A nanobody against an XRE family transcriptional regulator from Bacteroidota

The target was an XRE family transcriptional regulator from Bacteroidota, possibly a single domain of it, and the starting design was a nanobody. All structures and outcomes here came from computation, not experiment.

Target: MPKQSSLLGTALRQQRESKKLLLRQVAAAIEVDTAFISKVERGEKRASKEQLRKLATVLDLTEPFLSKLWLADKLIETIKGEDQASEALKLAAKQLKQTI

Starting design: EVQLVESGGGLVQPGGSLRLSCAASGRTIRDYNMAWFRQAPGQEREFVAGIGGVPPKPLYADSVRGRFTNSRDNSKNTLYLQMNSLRAEDTAVYYCAAELNPLGPPSEVFKNVDYWGQGTLVTVSS

Backbone model:
């Protein structure tokens, strides 16, 4: 099982450890159990969008920063192992530029 | 997408100082790993200084450590490079750079730059 397979989880763990915060302290601050935070950090559970806002506050990060990583994790999980993944991402990026 | 515009380059004598600015727009630089690279004539672009990782940490190329200071002002959305004790070998076009992926130690973070500025020329000459 790969460790640190989540961009979001890795960032959360690094920031939490740098601030000398325990998993329990983060869990309490965002009103979840400690196991949930541990699993999010390891990429075994995905936080909700609402939880990203709370995590940004408790860890002194920005919500846009966490959302970028959260979305990247979601996209990667959707396309990993797909032969057309790279070209599909290029097409999606081009399409997004046209609609913005 | 973030747009990066460098300024502050010019002609300076050896031992002199310059401060480069990189004004960013479109996105907040706080959310990116930010760096300066430089390219002398006939050379490949090389890393100079950066602020990256989670939490952000400064990193400097050995050739500039102690002489250059990389900093950012999030309220002005601007990255700065203070260059002191300049030498002829510092002559180059200096580029502001941003990376989407903030993870890993700073030395590994700047392997895949996503956004570049246009560059500003620094000439150190007698």
């Amino acid at each position: 099982m790969p460790k640190q397979s989540s961009l979001l989880g890795t960032a959360l763990r690094q920031q939490r450890e740098s601030k000398k915060l325990l998993l329990r302290q983060v869990a309490a601050a965002i009103e979840v159990d400690t196991a949930f935070i541990s699993k999010v950090e390891r990429g075994e559970k995905r936080a909700s969008k609402e939880q990203l806002r709370k995590l940004a506050t408790v860890l002194d990060l920005t919500e846009p920063f966490l959302s970028k990583l959260w979305l990247a994790d979601k996209l990667i999980e959707t396309i990993k192992g797909e032969d057309q993944a790279s070209e599909a991402l290029k097409l999606a990026a081009k399409q997004l530029k046209q609609t913005i | 997408e973030v747009q990066l515009v460098e300024s502050g380059g010019g002609l300076v004598q050896p031992g002199g100082s310059l401060r480069l600015s990189c004004a960013a727009s479109g996105r907040t630089i706080r959310d990116y790993n930010m760096a300066w690279f430089r390219q002398a004539p006939g050379q490949e672009r090389e890393f100079v200084a950066g602020i990256g990782g989670v939490p952000p940490k400064p990193l400097y190329a050995d050739s500039v450590r102690g002489r250059f200071t990389n900093s950012r002002d999030n309220s002005k959305n601007t990255l700065y490079l203070q260059m002191n004790s300049l030498r002829a070998e510092d002559t180059a076009v200096y580029y502001c750079a941003a990376e989407l992926n903030p993870l890993g130690p700073p030395s590994e973070v700047f392997k895949n730059v996503d956004y570049w500025g246009q560059g500003t020329l620094v000439t150190v000459s007698s």

Numbering is sequential along each chain, rather than by an antibody scheme. The nanobody sat across two helical stretches of the target and a loop. In CDR1, Arg30 formed a salt bridge with target Asp60, while Asp31 hydrogen-bonded to target Thr62. In CDR2, Val54 lay against target Ala11, Gln14, Gln15 and Phe65, and Pro55 against Ser18. In CDR3, Pro102 met target Phe65 and Leu69, and Leu103 covered Leu7, Thr10 and Ala11. The backbones of Asp31 and Leu100 hydrogen-bonded to target Lys68, and framework Glu1 paired with target Lys97. Each mutant was made from the running best, initially this design, and compared with it.

Mutant 1. With serine in place of Pro56 and isoleucine in place of Asn101, the predicted consequence for complex formation was a loss. Pro56 had made no steady contact, and Asn101 only grazed target Leu7. The mutant could not be placed with confidence, which such sparse contacts did not explain.

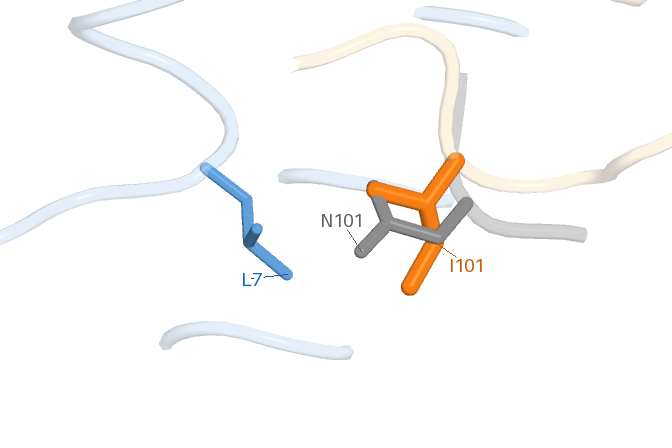
Isoleucine (orange) in place of Asn101 (gray), with target Leu7 (blue). Only one of the repeated predictions is pictured each time, with dashes for its possible hydrogen bonds; the text counts only contacts that most of the models share.

Mutant 2. For tryptophan in place of Arg30, isoleucine in place of Asp31 and asparagine in place of Leu100, the takeaway was that predicted binding deteriorated sharply. No reliable pose emerged. The two hydrophobic CDR1 side chains could not reproduce the polar bonds to target Asp60 and Thr62, although no single change could be blamed.

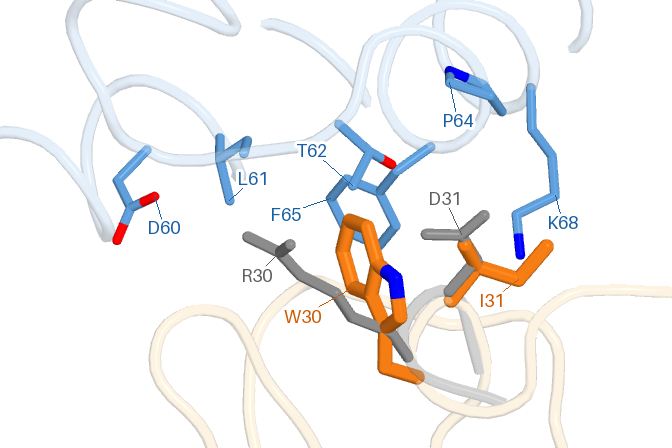
Tryptophan in place of Arg30 and isoleucine in place of Asp31, laid onto the earlier pose near target Asp60, Thr62 and Phe65.

Mutant 3. On the matter of leucine in place of Arg30, glutamine in place of Asp31 and serine in place of Asn101, predicted binding suffered. The pose was uncertain. Glutamine can hydrogen-bond, but its extra length may have spoiled the fit that Asp31 had with target Thr62 and Phe65.

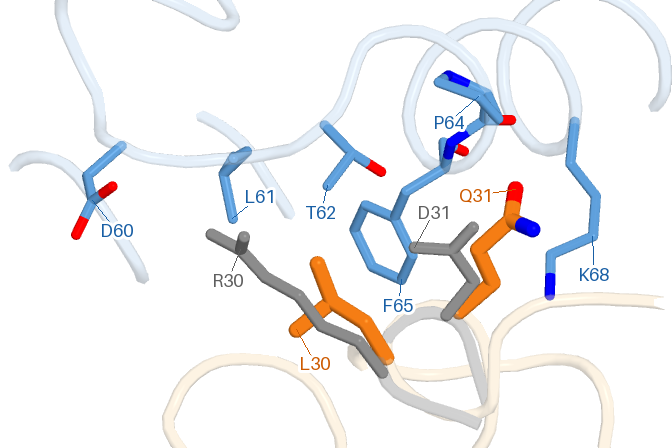
Leucine in place of Arg30 and glutamine in place of Asp31, laid onto the earlier pose near target Asp60, Thr62 and Phe65.

Mutant 4. Lysine in place of both Leu100 and Pro102 appeared highly detrimental to predicted binding. No dependable pose was found. Two new positive charges near target Lys68, one where proline had met the nonpolar Phe65 and Leu69, were plausibly a poor match.

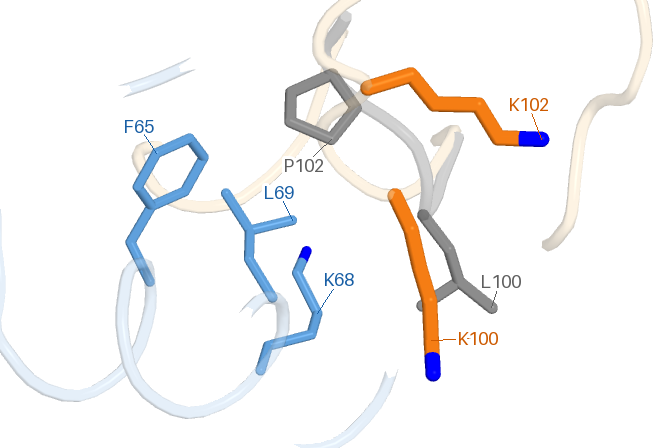
Lysine in place of Leu100 and Pro102, laid onto the earlier pose near target Phe65, Lys68 and Leu69.

Mutant 5. With glycine in place of Arg30, isoleucine in place of Val54 and glycine in place of Leu103, the modelled grip was far looser than before. The binder had no clear placement. The glycines removed both the salt bridge to target Asp60 and the side chain covering Leu7, Thr10 and Ala11, obscuring any effect of the isoleucine.

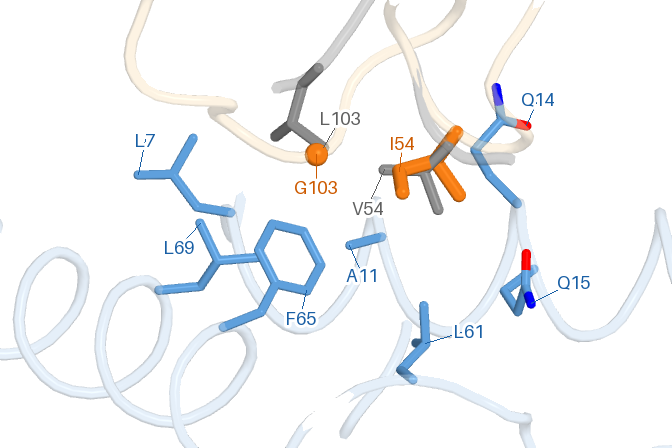
Isoleucine in place of Val54 and glycine in place of Leu103, with target Leu7, Ala11, Gln14 and Phe65.

Mutant 6. When glutamine in place of Asp31, leucine in place of Pro55 and proline in place of Gly104 were introduced, predicted binding was greatly weakened. No trustworthy pose resulted. Besides altering the partners of target Thr62 and Ser18, the changes removed one proline and added another, possibly reshaping CDR2 and CDR3.

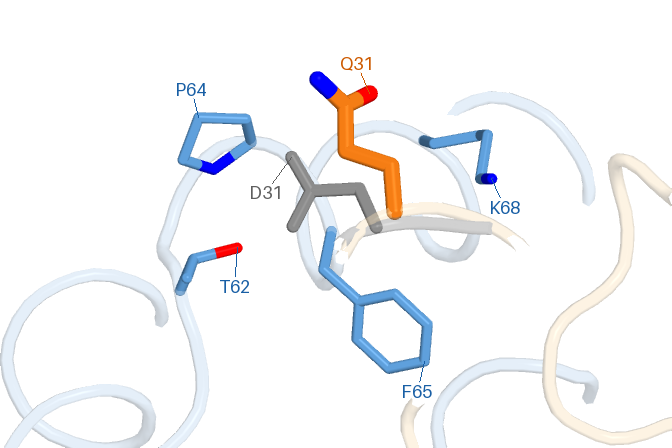
Glutamine in place of Asp31, laid onto the earlier pose near target Thr62, Phe65 and Lys68.

Mutant 7. Alanine in place of Pro55, tyrosine in place of Leu100 and isoleucine in place of Leu103 brought a large predicted loss. The pose was unresolved. Isoleucine is as hydrophobic as leucine but branches nearer the backbone, and may have fitted target Leu7, Thr10 and Ala11 poorly. The other changes, beside target Ser18 and Lys68, were also suspects.

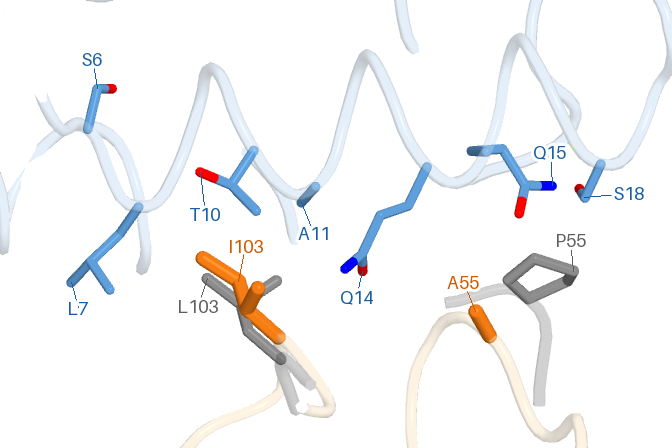
Alanine in place of Pro55 and isoleucine in place of Leu103, with target Leu7, Thr10, Ala11 and Ser18.

Mutant 8. For isoleucine in place of both Arg30 and Asn101, with aspartate in place of Pro106, the takeaway was that predicted binding improved. Ile30 gave up the bonds to target Asp60 and only brushed Thr62, while Asp106 made no steady contact. Ile101 settled against target Phe65, a suitably nonpolar partner, as Pro102 left it. Asp31 and Leu100 lost their backbone bonds to target Lys68, but gained packing on Thr62 and Lys68 respectively, and Leu103 reached target Leu69. Better packing may have outweighed the lost polar bonds, though Ile101 had not sufficed in mutant 1. All three changes were carried forward as the running best.

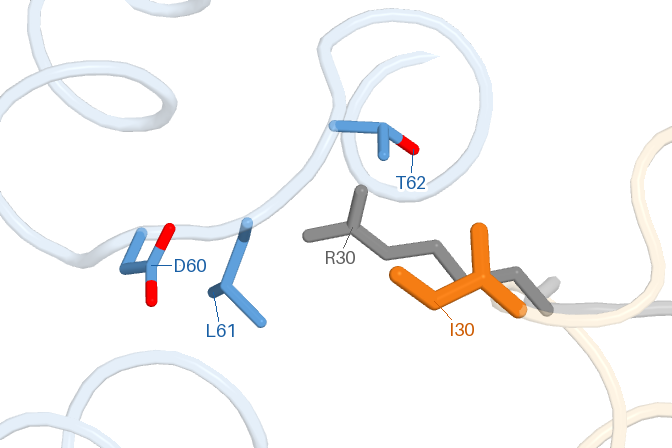
Isoleucine in place of Arg30, with target Asp60, Leu61 and Thr62.

Mutant 9. As for isoleucine in place of Leu100 and threonine in place of Leu103, predicted binding suffered badly. The mutant lacked a credible pose. Leu100 had rested on target Lys68, and Leu103 had spanned Leu7, Thr10, Ala11 and Leu69, a largely nonpolar patch that the shorter, polar threonine probably could not fill.

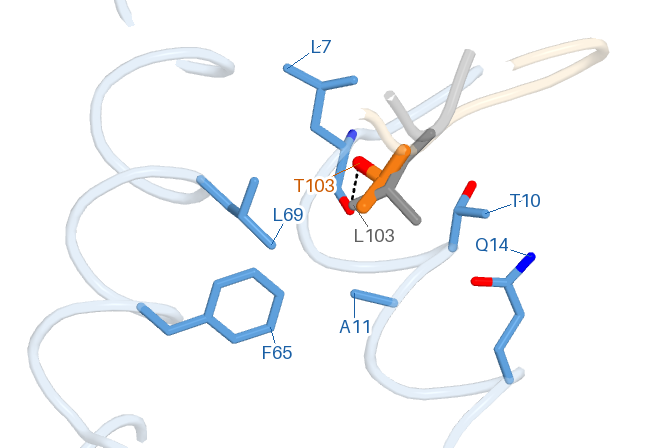
Threonine in place of Leu103, with target Leu7, Thr10, Ala11 and Leu69.

Mutant 10. Valine in place of Leu100 and proline in place of Val109 appeared very harmful to predicted binding. Placement was again uncertain. Valine offered less reach toward target Lys68, and although Val109 had no steady contact, proline there may have distorted CDR3.

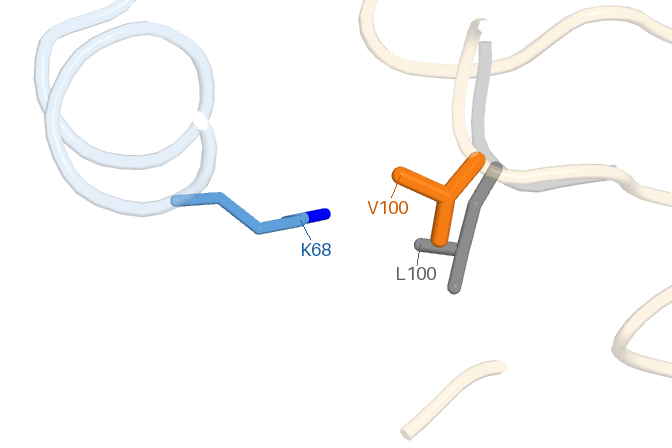
Valine in place of Leu100, with target Lys68.

Mutant 11. With aspartate in place of Tyr32 and tyrosine in place of Leu100, the modelled grip was much looser. Both original residues had bordered target Lys68, Tyr32 only faintly. Aspartate might have paired with that lysine, yet no convincing pose formed, perhaps because the aromatic ring was needed at 32 or too bulky at 100.

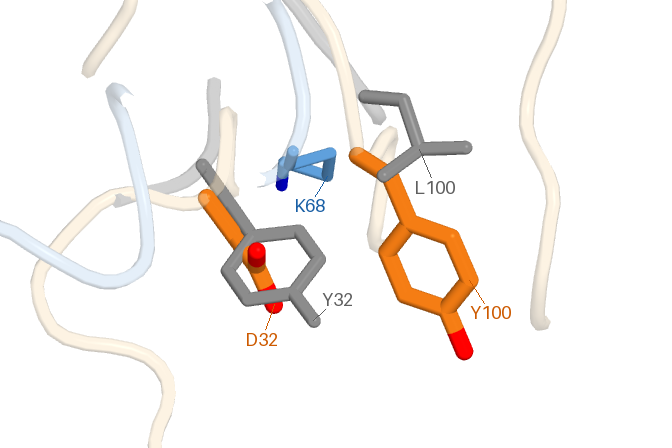
Aspartate in place of Tyr32 and tyrosine in place of Leu100, with target Lys68.

Mutant 12. When isoleucine in place of Pro55 and histidine in place of Pro105 entered the running best, predicted binding was severely weakened. No firm pose was obtained. Pro55 had leaned on target Ser18 and Pro105 had no steady partner, so losing two backbone-stiffening rings may have mattered more than losing contact.

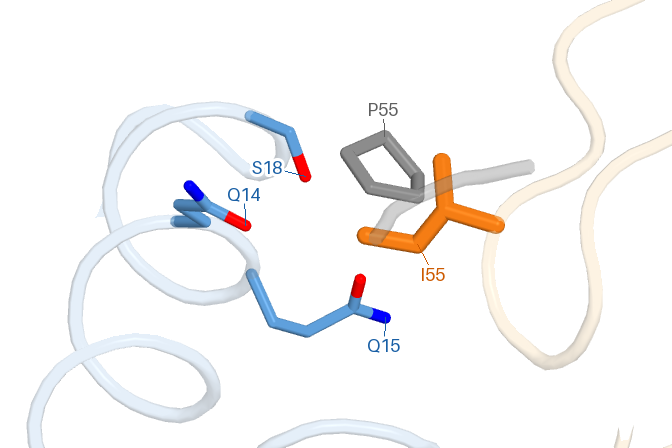
Isoleucine in place of Pro55, laid onto the earlier pose near target Gln14, Gln15 and Ser18.

Mutant 13. The predicted consequence of phenylalanine in place of Leu103 was a large loss. This change alone left the binder without a reliable pose. Given the earlier glycine, isoleucine and threonine mutants, the patch at target Leu7, Thr10, Ala11 and Leu69 seemed to need leucine's shape as well as its hydrophobicity.

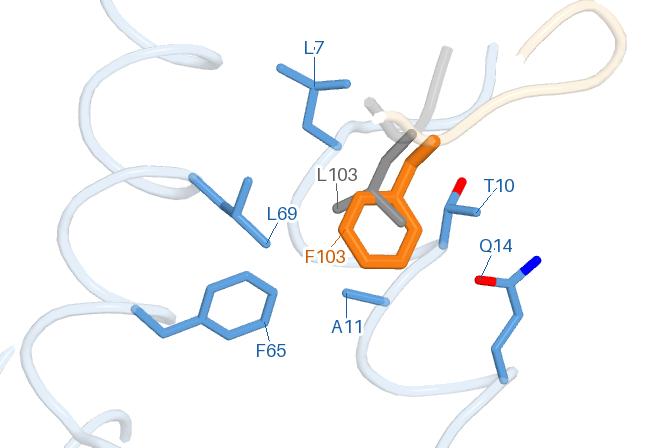
Phenylalanine in place of Leu103, with target Leu7, Thr10, Ala11 and Leu69.

Mutant 14. For alanine in place of Gly52, serine in place of Glu99 and valine in place of Pro102, the takeaway was that predicted binding deteriorated. None of these positions held a steady contact before or after. However, Asp31 slipped off target Phe65 and Leu103 off target Leu69, suggesting an indirect shift of the loops.

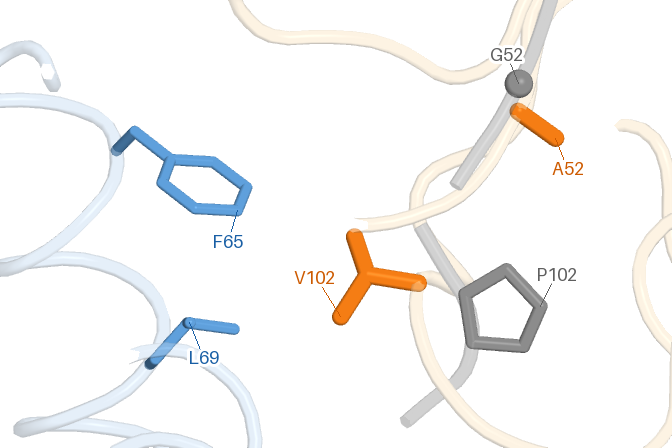
Alanine in place of Gly52 and valine in place of Pro102, with target Phe65 and Leu69.

Mutant 15. On the matter of asparagine in place of Leu100, predicted binding improved. Leucine had simply rested against target Lys68, whereas asparagine hydrogen-bonded to it, an amide being a natural acceptor for a lysine's amino group. The same change had figured in mutant 2, where its CDR1 companions or the different background presumably masked any benefit. Asn100 joined the running best.

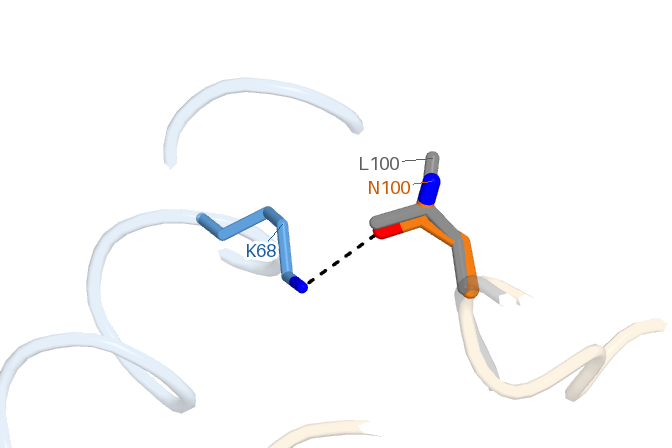
Asparagine in place of Leu100, with target Lys68.

Mutant 16. Glutamine in place of Ile30 and leucine in place of Val54 appeared beneficial to predicted binding. Gln30 lay against target Thr62, which isoleucine had scarcely reached, and its amide probably suited that polar loop. Leu54 kept valine's contacts with target Ala11 and Phe65, let go of Gln15 and gained a backbone hydrogen bond to Gln14. The credit could not be divided, and both changes joined the running best.

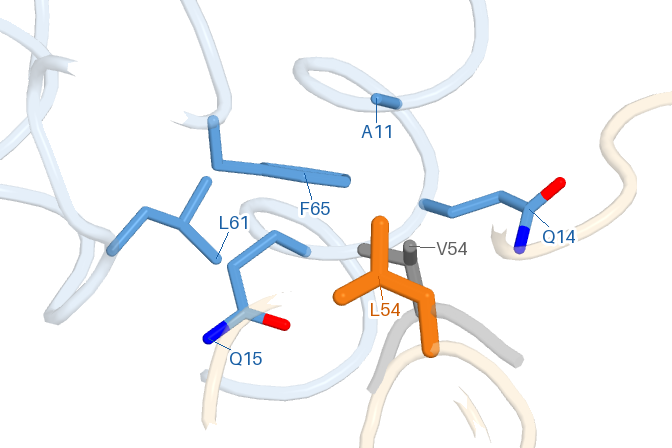
Leucine in place of Val54, with target Ala11, Gln14, Gln15 and Phe65.

Mutant 17. With tryptophan in place of Tyr32, the modelled grip was far looser than before. The pose became uncertain, which tyrosine's faint contact with target Lys68 did not explain. Since aspartate here had also accompanied a large loss, tyrosine may have been supporting the binder's own loops.

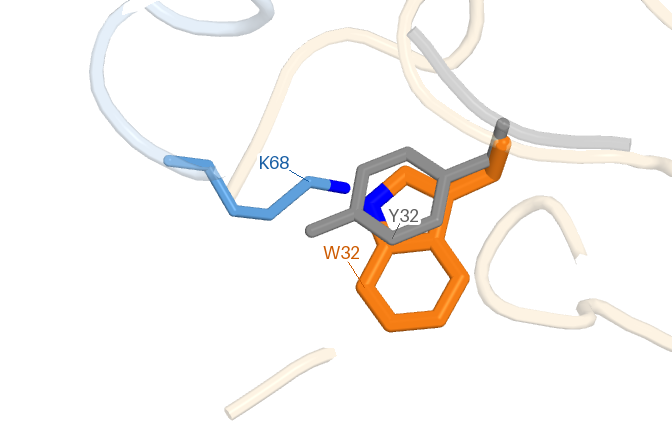
Tryptophan in place of Tyr32, with target Lys68.

Mutant 18. When tyrosine in place of Leu54 and valine in place of Gly104 were introduced, predicted binding was greatly weakened. Tyr54 kept target Phe65 and reached Leu61, but lost Ala11 and the bond to Gln14. Val104 lacked glycine's light touch on target Thr10 and Gln14. Gln30 also left target Thr62 and Leu103 left Leu69, as though the added bulk had displaced the binder.

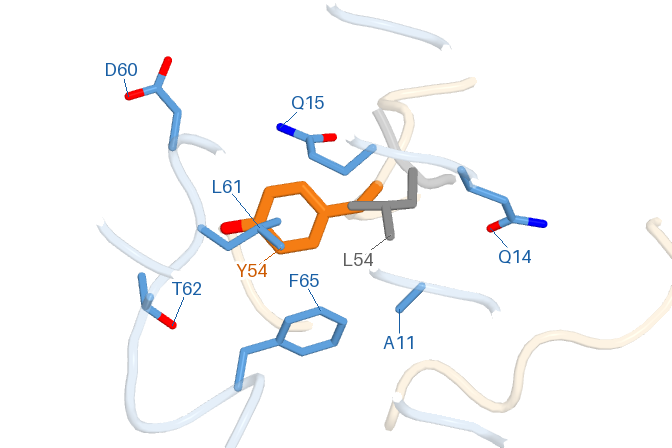
Tyrosine in place of Leu54, with target Ala11, Gln14, Leu61 and Phe65.

Mutant 19. Arginine in place of Gln30, phenylalanine in place of Leu54 and valine in place of Asn100 brought a large predicted loss. Arg30 restored the salt bridge to target Asp60, and Phe54 spread over Ala11, Gln14, Gln15, Leu61 and Phe65. But the backbone bond to Gln14 disappeared, and Val100 only skimmed target Lys68. The broader contact apparently did not compensate for those lost hydrogen bonds.

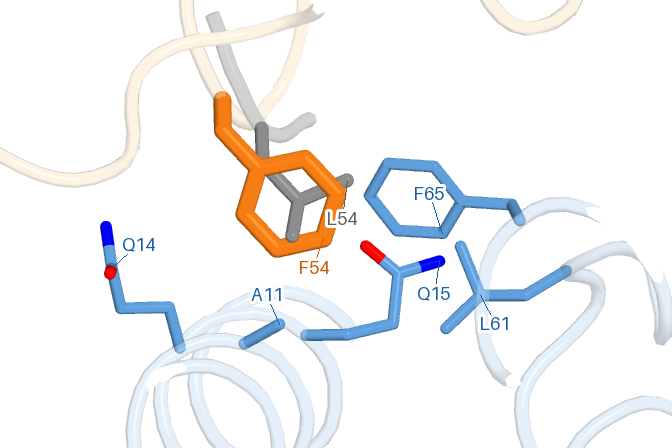
Phenylalanine in place of Leu54, with target Ala11, Gln14, Gln15, Leu61 and Phe65.

The overall best was mutant 16, which differed from the start by Gln30, Leu54, Asn100, Ile101 and Asp106. It was predicted to bind far better than the starting design, although its modelled interface was only moderately confident.

Final design: EVQLVESGGGLVQPGGSLRLSCAASGRTIQDYNMAWFRQAPGQEREFVAGIGGLPPKPLYADSVRGRFTNSRDNSKNTLYLQMNSLRAEDTAVYYCAAENIPLGPDSEVFKNVDYWGQGTLVTVSS

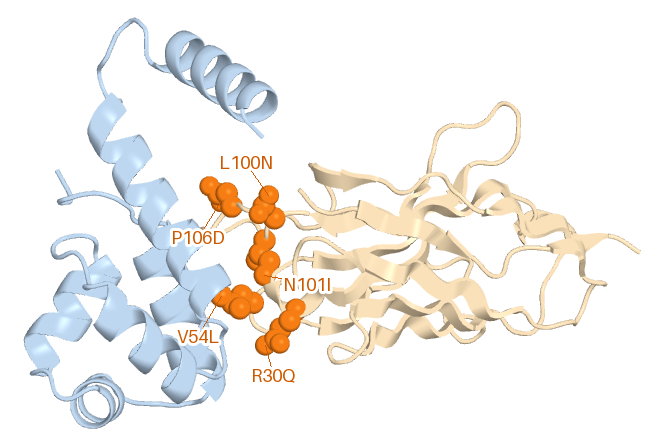
The final complex, with the target pale blue, the binder pale orange and side chains that differ from the start as orange spheres.

The predictions favored a nonpolar core of medium-sized aliphatic side chains: binder Leu103 on target Leu7, Thr10, Ala11 and Leu69, Leu54 on Ala11 and Phe65 with its backbone bonded to Gln14, and Ile101 on Phe65. Around that core they favored polar partners, with Asn100 hydrogen-bonded to target Lys68, Asp31 hydrogen-bonded to Thr62, and Gln30 beside the same threonine. A salt bridge to target Asp60 was dispensable. The evidence was firmest for Leu103, Asn100 and Tyr32, the positions tested singly.

The predictions argued against replacing Leu103 or Tyr32, and less directly against aromatic rings at binder position 54, lysine near target Lys68, and replacing Asp31. Binder Pro55, on target Ser18, and the loop residues Pro102 and Gly104 also seemed best left alone, since every mutant that altered them fell behind, though always alongside other changes.